Client: The target is a NifB/NifX family molybdenum-iron cluster-binding protein from Parasutterella, possibly just one domain: MRIAIPYEDGVVCQHFGKAPQFKIFDVQPQGVVESVVIDSEASGHEALAEFLAAQGVQAVICGGIGQGALVSLAQSGIDVLPGVTGNPDEVIEALIAGTLQPEGTGGCGCGCGGHHHEEHAGGCGCGCH

The starting binder is an antibody Fv: VH: EVQLVESGGGLVQPGGSLRLSCAASGFSVYDKFMSWVRQAPGKGLEWVSVIYLFPLTNYADSVKGRFTISRHNSKNTLYLQMNSLRAEDTAVYYCARGVTILDVWGQGTTVTVSS VL: DIVMTQSPSFLSASVGDRVTITCRASQGINLYVAWYQQKPGKAPKLLIYANDYLQSGVPSRFSGSGSGTEFTLTISSLQPEDFATYYCQQGYIHPPYTFGQGTKLEIK

Where do they meet?

Consultant: Every structure and outcome here is computed, not measured. Numbering runs sequentially along each chain. The heavy chain covers the target's strand around Asp79 and Leu81, plus a hydrophobic patch including Met1, Ile3 and Leu95. The light chain meets the target's helix at Gln67, Leu70 and Val71, and its loop from Pro102 to Thr105.

Client: How would light Y53F fare against the parent, meaning the best design so far?

Consultant: Likely on par, so the parent stays. In CDR-L2, phenylalanine rests against the target's Gln67 and Val71 just as tyrosine does, suggesting the hydroxyl adds little.

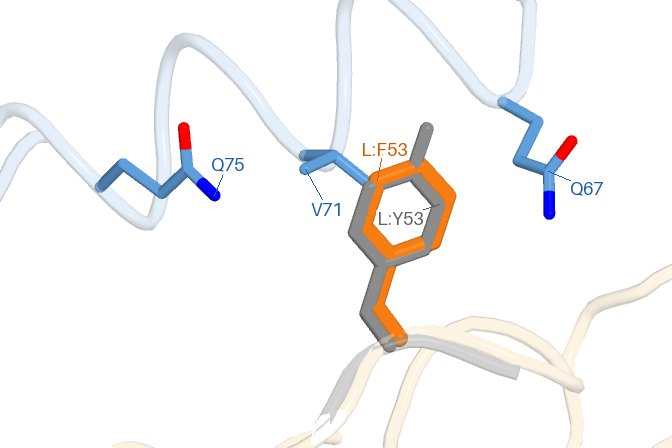
Light Y53F, with the old side chain gray, the new one orange, and target Gln67, Val71 and Gln75 blue. Only one of the repeated predictions is pictured each time, with dashes for its possible hydrogen bonds; the text counts only contacts that most of the models share.

Client: Explain what light Y53W does to binding.

Consultant: It leaves predicted binding about unchanged. Tryptophan keeps target Val71 but loses Gln67, while heavy Phe33 slips off target Val80. The larger ring seems tolerated without benefit, and is not kept.

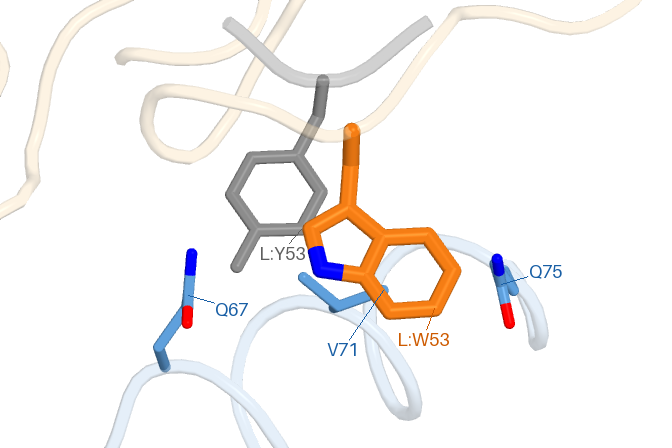
Light Y53W beside target Gln67, Val71 and Gln75.

Client: In what direction, if any, would heavy F33H/light L31T move binding?

Consultant: Sharply downward, by prediction. In the parent, heavy Phe33 in CDR-H1 lies against target Ala59, Asp79, Val80 and Leu81, its backbone hydrogen-bonding to Asp79. Light Leu31 in CDR-L1 touches target Gln67. The variant cannot be placed reliably, so its contacts are unknown. Both replacements are more polar and may weaken packing, but neither can be singled out.

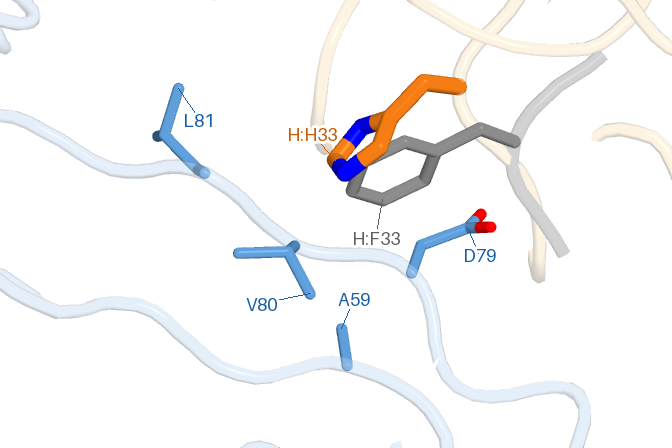
Heavy F33H with target Ala59, Asp79, Val80 and Leu81.

Client: Imagine a variant differing only by heavy K32H. How would its affinity compare?

Consultant: Lower predicted affinity. Lys32 in CDR-H1 forms a salt bridge with target Asp79 and a hydrogen bond to the backbone of target Gly77. Histidine only grazes those two and Met1. Shorter and mostly uncharged, it presumably cannot replace lysine's reach and charge.

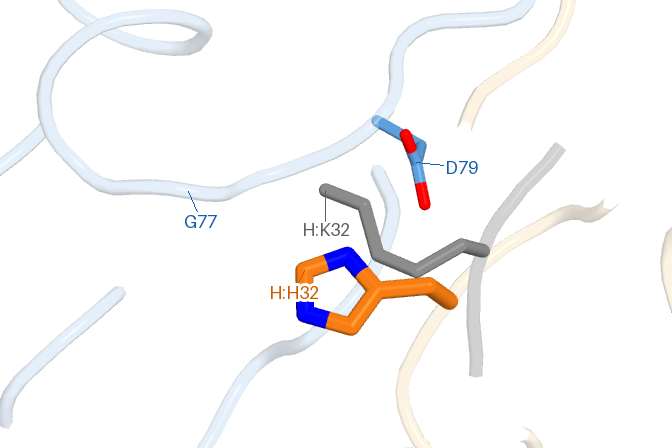
Heavy K32H near target Gly77 and Asp79.

Client: Could heavy Y52L cost the binder some grip?

Consultant: Yes, the modelled grip loosens greatly. Tyr52 in CDR-H2 presses on target Leu81, which leucine hardly reaches. Heavy Lys32 also loses its salt bridge, and light His94 its hydrogen bond to the target's Glu103 backbone. The ring may help seat the wider interface.

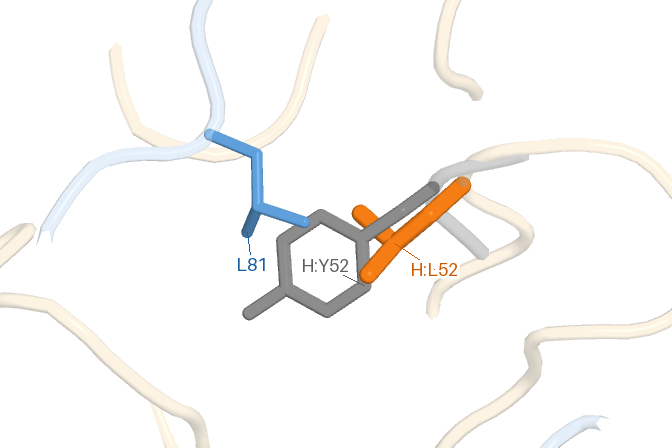
Heavy Y52L next to target Leu81.

Client: Can I order light L31F without worrying about losing binding?

Consultant: On the predictions, yes: binding should improve, and this becomes the parent. Leucine touches only target Gln67, whereas phenylalanine spans Gly66, Gln67 and Leu70. Heavy Leu56 also gains target Gly98. Light Tyr32 and His94 lose hydrogen bonds to the target backbone at Ile65 and Glu103, respectively, but broader coverage of the helix's start apparently outweighs that.

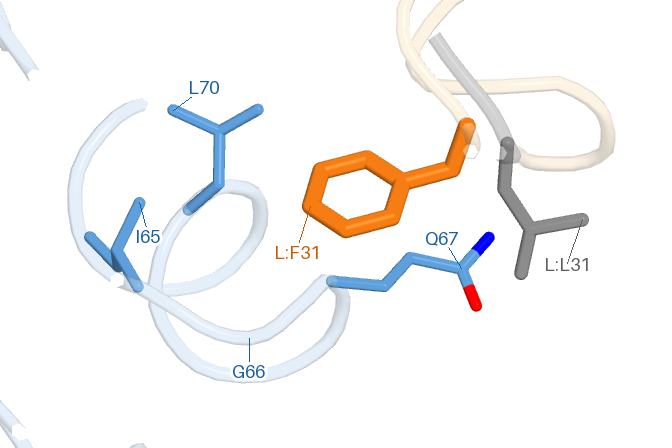
Light L31F with target Ile65, Gly66, Gln67 and Leu70.

Client: How would heavy Y52A/light Y92L fare against that parent?

Consultant: Likely worse. Heavy Ala52 gives up target Leu81, and light Leu92 in CDR-L3 loses tyrosine's faint touch on target Thr105. Heavy Phe33 also leaves target Ala59 and Leu81, though heavy Leu53 gains Ile61. The result fits a need for the ring at heavy 52, but the light mutation may contribute.

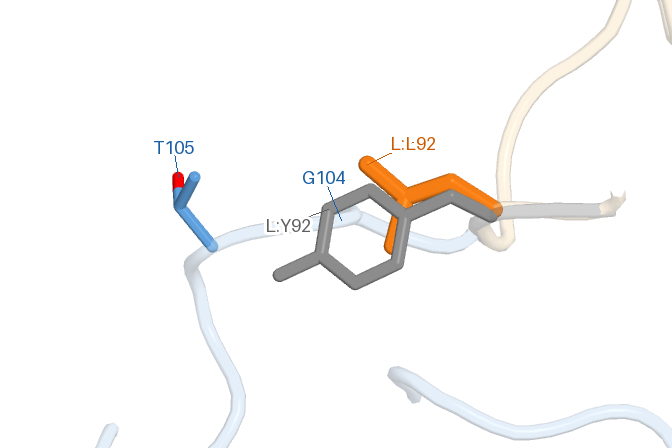
Light Y92L near target Gly104 and Thr105.

Client: What does light N30D do to binding?

Consultant: Predicted binding is essentially unchanged, and the parent stays. Neither asparagine nor aspartate holds a lasting target contact from this CDR-L1 position, so the new charge has no evident partner. Heavy Leu56 loses target Gly98 without apparent cost.

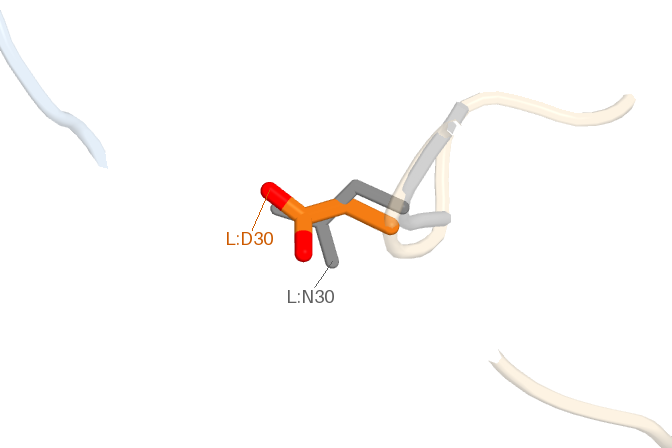
Light N30D, with no target residue close enough to draw.

Client: Which way, if any, would heavy P55R/light H94G move binding?

Consultant: Upward in the prediction, and both mutations carry forward. In CDR-H2, heavy Pro55 sits against target Ile96 and Gly98; arginine instead hydrogen-bonds to the Ile96 backbone. Near a helix end, free carbonyls suit such a donor. In CDR-L3, light His94 contacts target Pro102 and Thr105 and hydrogen-bonds to the Pro102 backbone, while glycine merely brushes both.

Elsewhere, heavy Phe54 gains target Met1 and Leu95, heavy Asp31 shifts its packing from target Gln58 to Met1, and heavy Phe33 loses target Ala59. The binder may settle better on the hydrophobic patch, but the credit belongs to the pair.

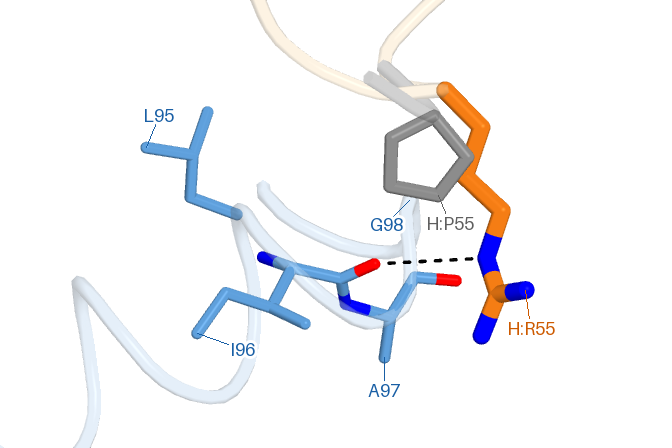
Heavy P55R with target Leu95, Ile96, Ala97 and Gly98.

Client: Imagine adding heavy L53V/light N30R. How would affinity compare?

Consultant: Comparable predicted affinity, so neither is kept. The shorter heavy Val53 in CDR-H2 retains target Met1 and Leu95 but loses Ile3. Light Arg30 reaches the target's Ile65 backbone with a hydrogen bond that asparagine lacks. Heavy Asp31, Phe33 and Phe54 also reshuffle their packing. Gains and losses may cancel, or all be small.

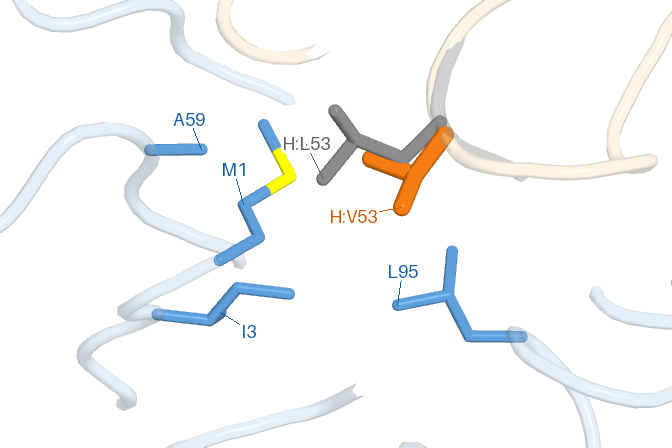
Heavy L53V among target Met1, Ile3, Ala59 and Leu95.

Client: Could heavy R55G/light F31L cost some grip?

Consultant: Yes, the predicted grip loosens. Heavy Gly55 loses the hydrogen bond to target Ile96, and light Leu31 retreats from target Gly66 and Leu70 to Gln67 alone. Light Tyr32 regains its bond to target Ile65, evidently without compensating. Undoing L31F is a plausible cause, given its earlier benefit, though glycine may also hurt.

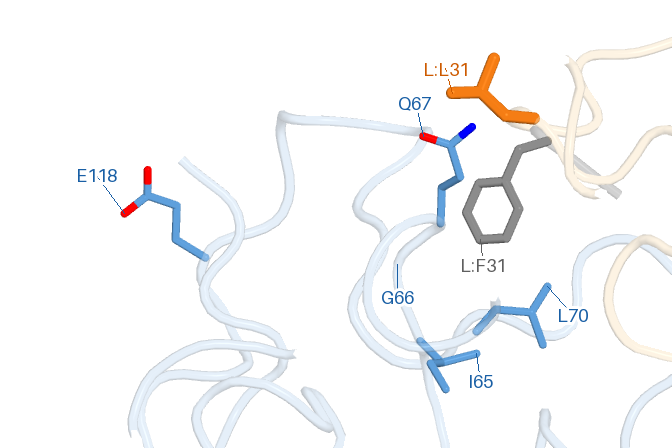
Light F31L with target Ile65, Gly66, Gln67, Leu70 and Glu118.

Client: Can I order light Y49W/P95T without losing binding?

Consultant: Predicted binding should hold steady, and the parent stays. Framework Tyr49 touches target Val71; tryptophan extends along the helix to Ala74 and Gln75. In CDR-L3, Thr95 loses proline's glancing contact with target Thr105. Light Ile93 gains target Pro102, while light Tyr32 loses Leu70. Covering more helix here brings no net gain.

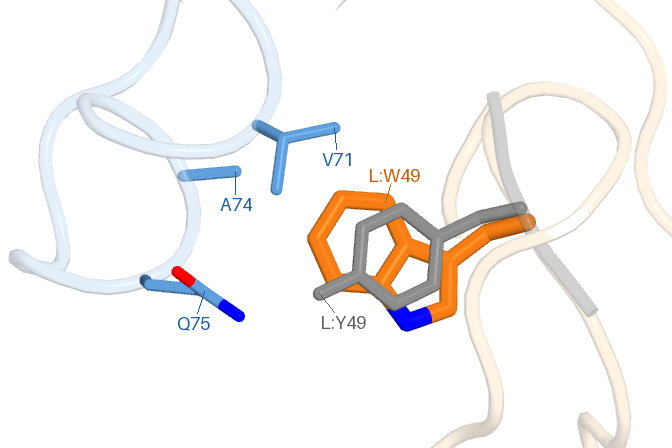
Light Y49W beside target Val71, Ala74 and Gln75.

Client: How would heavy R55N/light Y32F fare?

Consultant: Likely on par, and neither carries forward. Heavy Asn55 only skims target Ile96 and Gly98, without arginine's hydrogen bond. Light Phe32 in CDR-L1 leans on target Leu70, as tyrosine does. Arginine's bond therefore looks dispensable, unless the light mutation masks its loss.

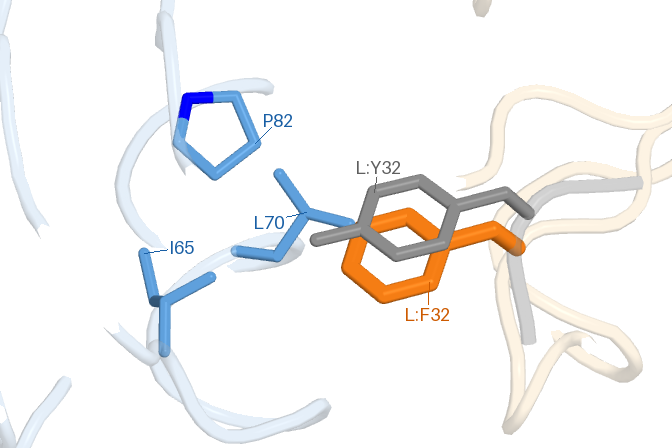
Light Y32F near target Ile65, Leu70 and Pro82.

Client: Explain what heavy F33Y/light I93Y does.

Consultant: It leaves modelled binding about the same, so the parent stays. Heavy Tyr33 keeps the backbone hydrogen bond to target Asp79 and packing with Asp79 and Val80, but loses Leu81. Light Tyr93 in CDR-L3 covers target Pro82, Gly83 and Glu103, like isoleucine. Light Gly94 and Pro95 gain backbone hydrogen bonds with target Glu103 and Gly106, and light Tyr32 reaches Pro82. These gains may offset heavy Lys32 losing its salt bridge.

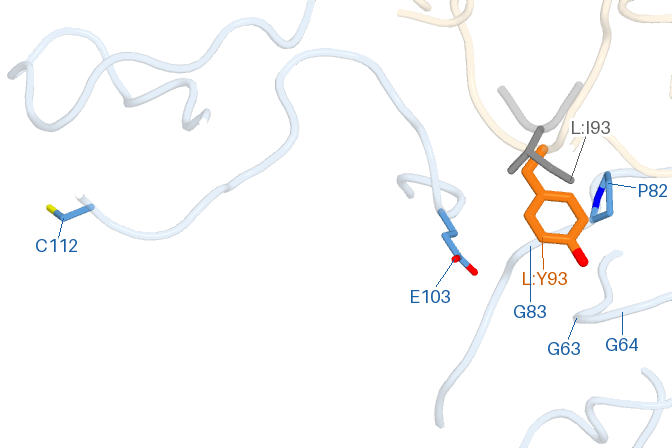
Light I93Y with nearby target residues including Pro82, Gly83 and Glu103.

Client: In what direction would heavy D31S/light Y49F move binding?

Consultant: Predicted binding stays put, as does the parent. Heavy Asp31 in CDR-H1 touches target Met1 and hydrogen-bonds to Gln58; serine only brushes those and Asp79. Light Phe49 keeps target Val71. Neither the aspartate's bond nor the tyrosine's hydroxyl seems essential.

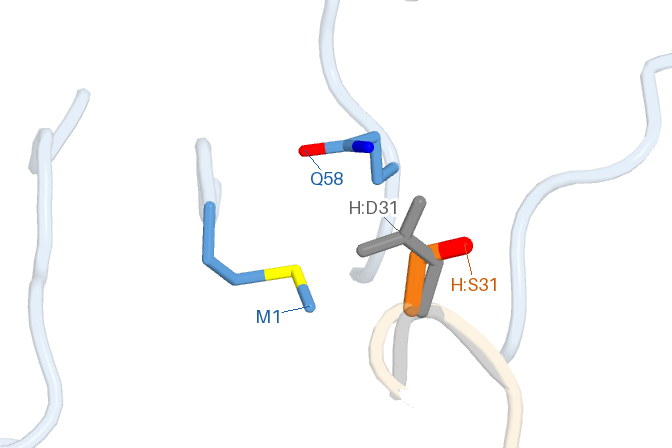
Heavy D31S near target Met1 and Gln58.

Client: Imagine light Y32F alone. How would affinity compare?

Consultant: Roughly unchanged in the prediction, so it is not kept. Both rings rest on target Leu70, and the parent already lacks Tyr32's hydrogen bond to Ile65, leaving little to lose. This also makes it less likely that Y32F hides a cost of heavy R55N.

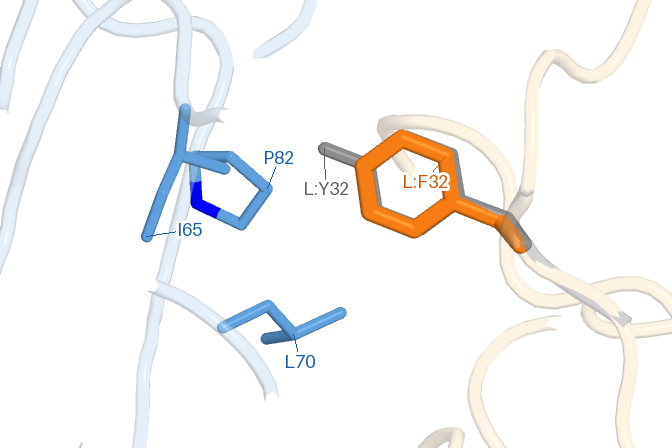
Light Y32F with target Ile65, Leu70 and Pro82.

Client: Which design is best overall?

Consultant: The one carrying heavy P55R and light L31F/H94G. It is predicted to bind far better than the start, with a confidently modelled interface: VH: EVQLVESGGGLVQPGGSLRLSCAASGFSVYDKFMSWVRQAPGKGLEWVSVIYLFRLTNYADSVKGRFTISRHNSKNTLYLQMNSLRAEDTAVYYCARGVTILDVWGQGTTVTVSS VL: DIVMTQSPSFLSASVGDRVTITCRASQGINFYVAWYQQKPGKAPKLLIYANDYLQSGVPSRFSGSGSGTEFTLTISSLQPEDFATYYCQQGYIGPPYTFGQGTKLEIK

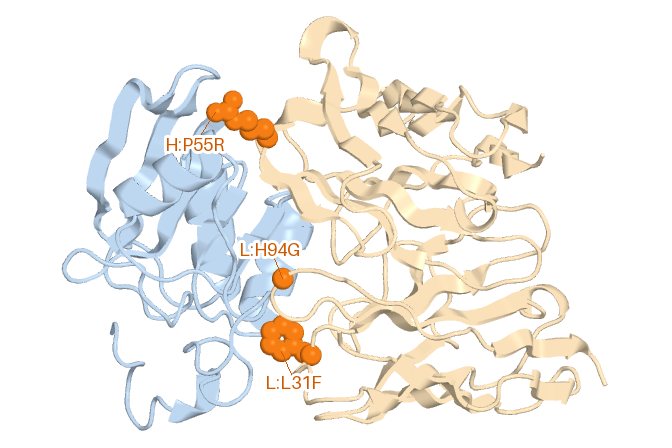
The final complex, with the target pale blue, the binder pale orange, and side chains differing from the start as orange spheres.

Client: What does this target want from a binder?

Consultant: The predictions favor aromatic packing with a well-placed positive charge. That means tyrosine at heavy 52 against target Leu81, phenylalanine or tyrosine at heavy 33 along the Asp79 strand, and lysine at heavy 32 reaching Gly77 and Asp79. Hydrophobic heavy Leu53, Phe54 and Leu56 cover the patch around target Met1 and Leu95.

On the light chain, they favor phenylalanine at 31 across target Gly66, Gln67 and Leu70, while 32, 49 and 53 tolerate aromatic swaps. Light Ala50 and Asp52 hydrogen-bond to target Gln67, though their importance is untested. Heavy Arg55 and light Gly94 are favored as a pair, with asparagine apparently acceptable at heavy 55.

The predictions argue against shrinking heavy Tyr52, putting histidine at heavy 32, combining heavy His33 with light Thr31, or returning light 31 to leucine alongside heavy Gly55.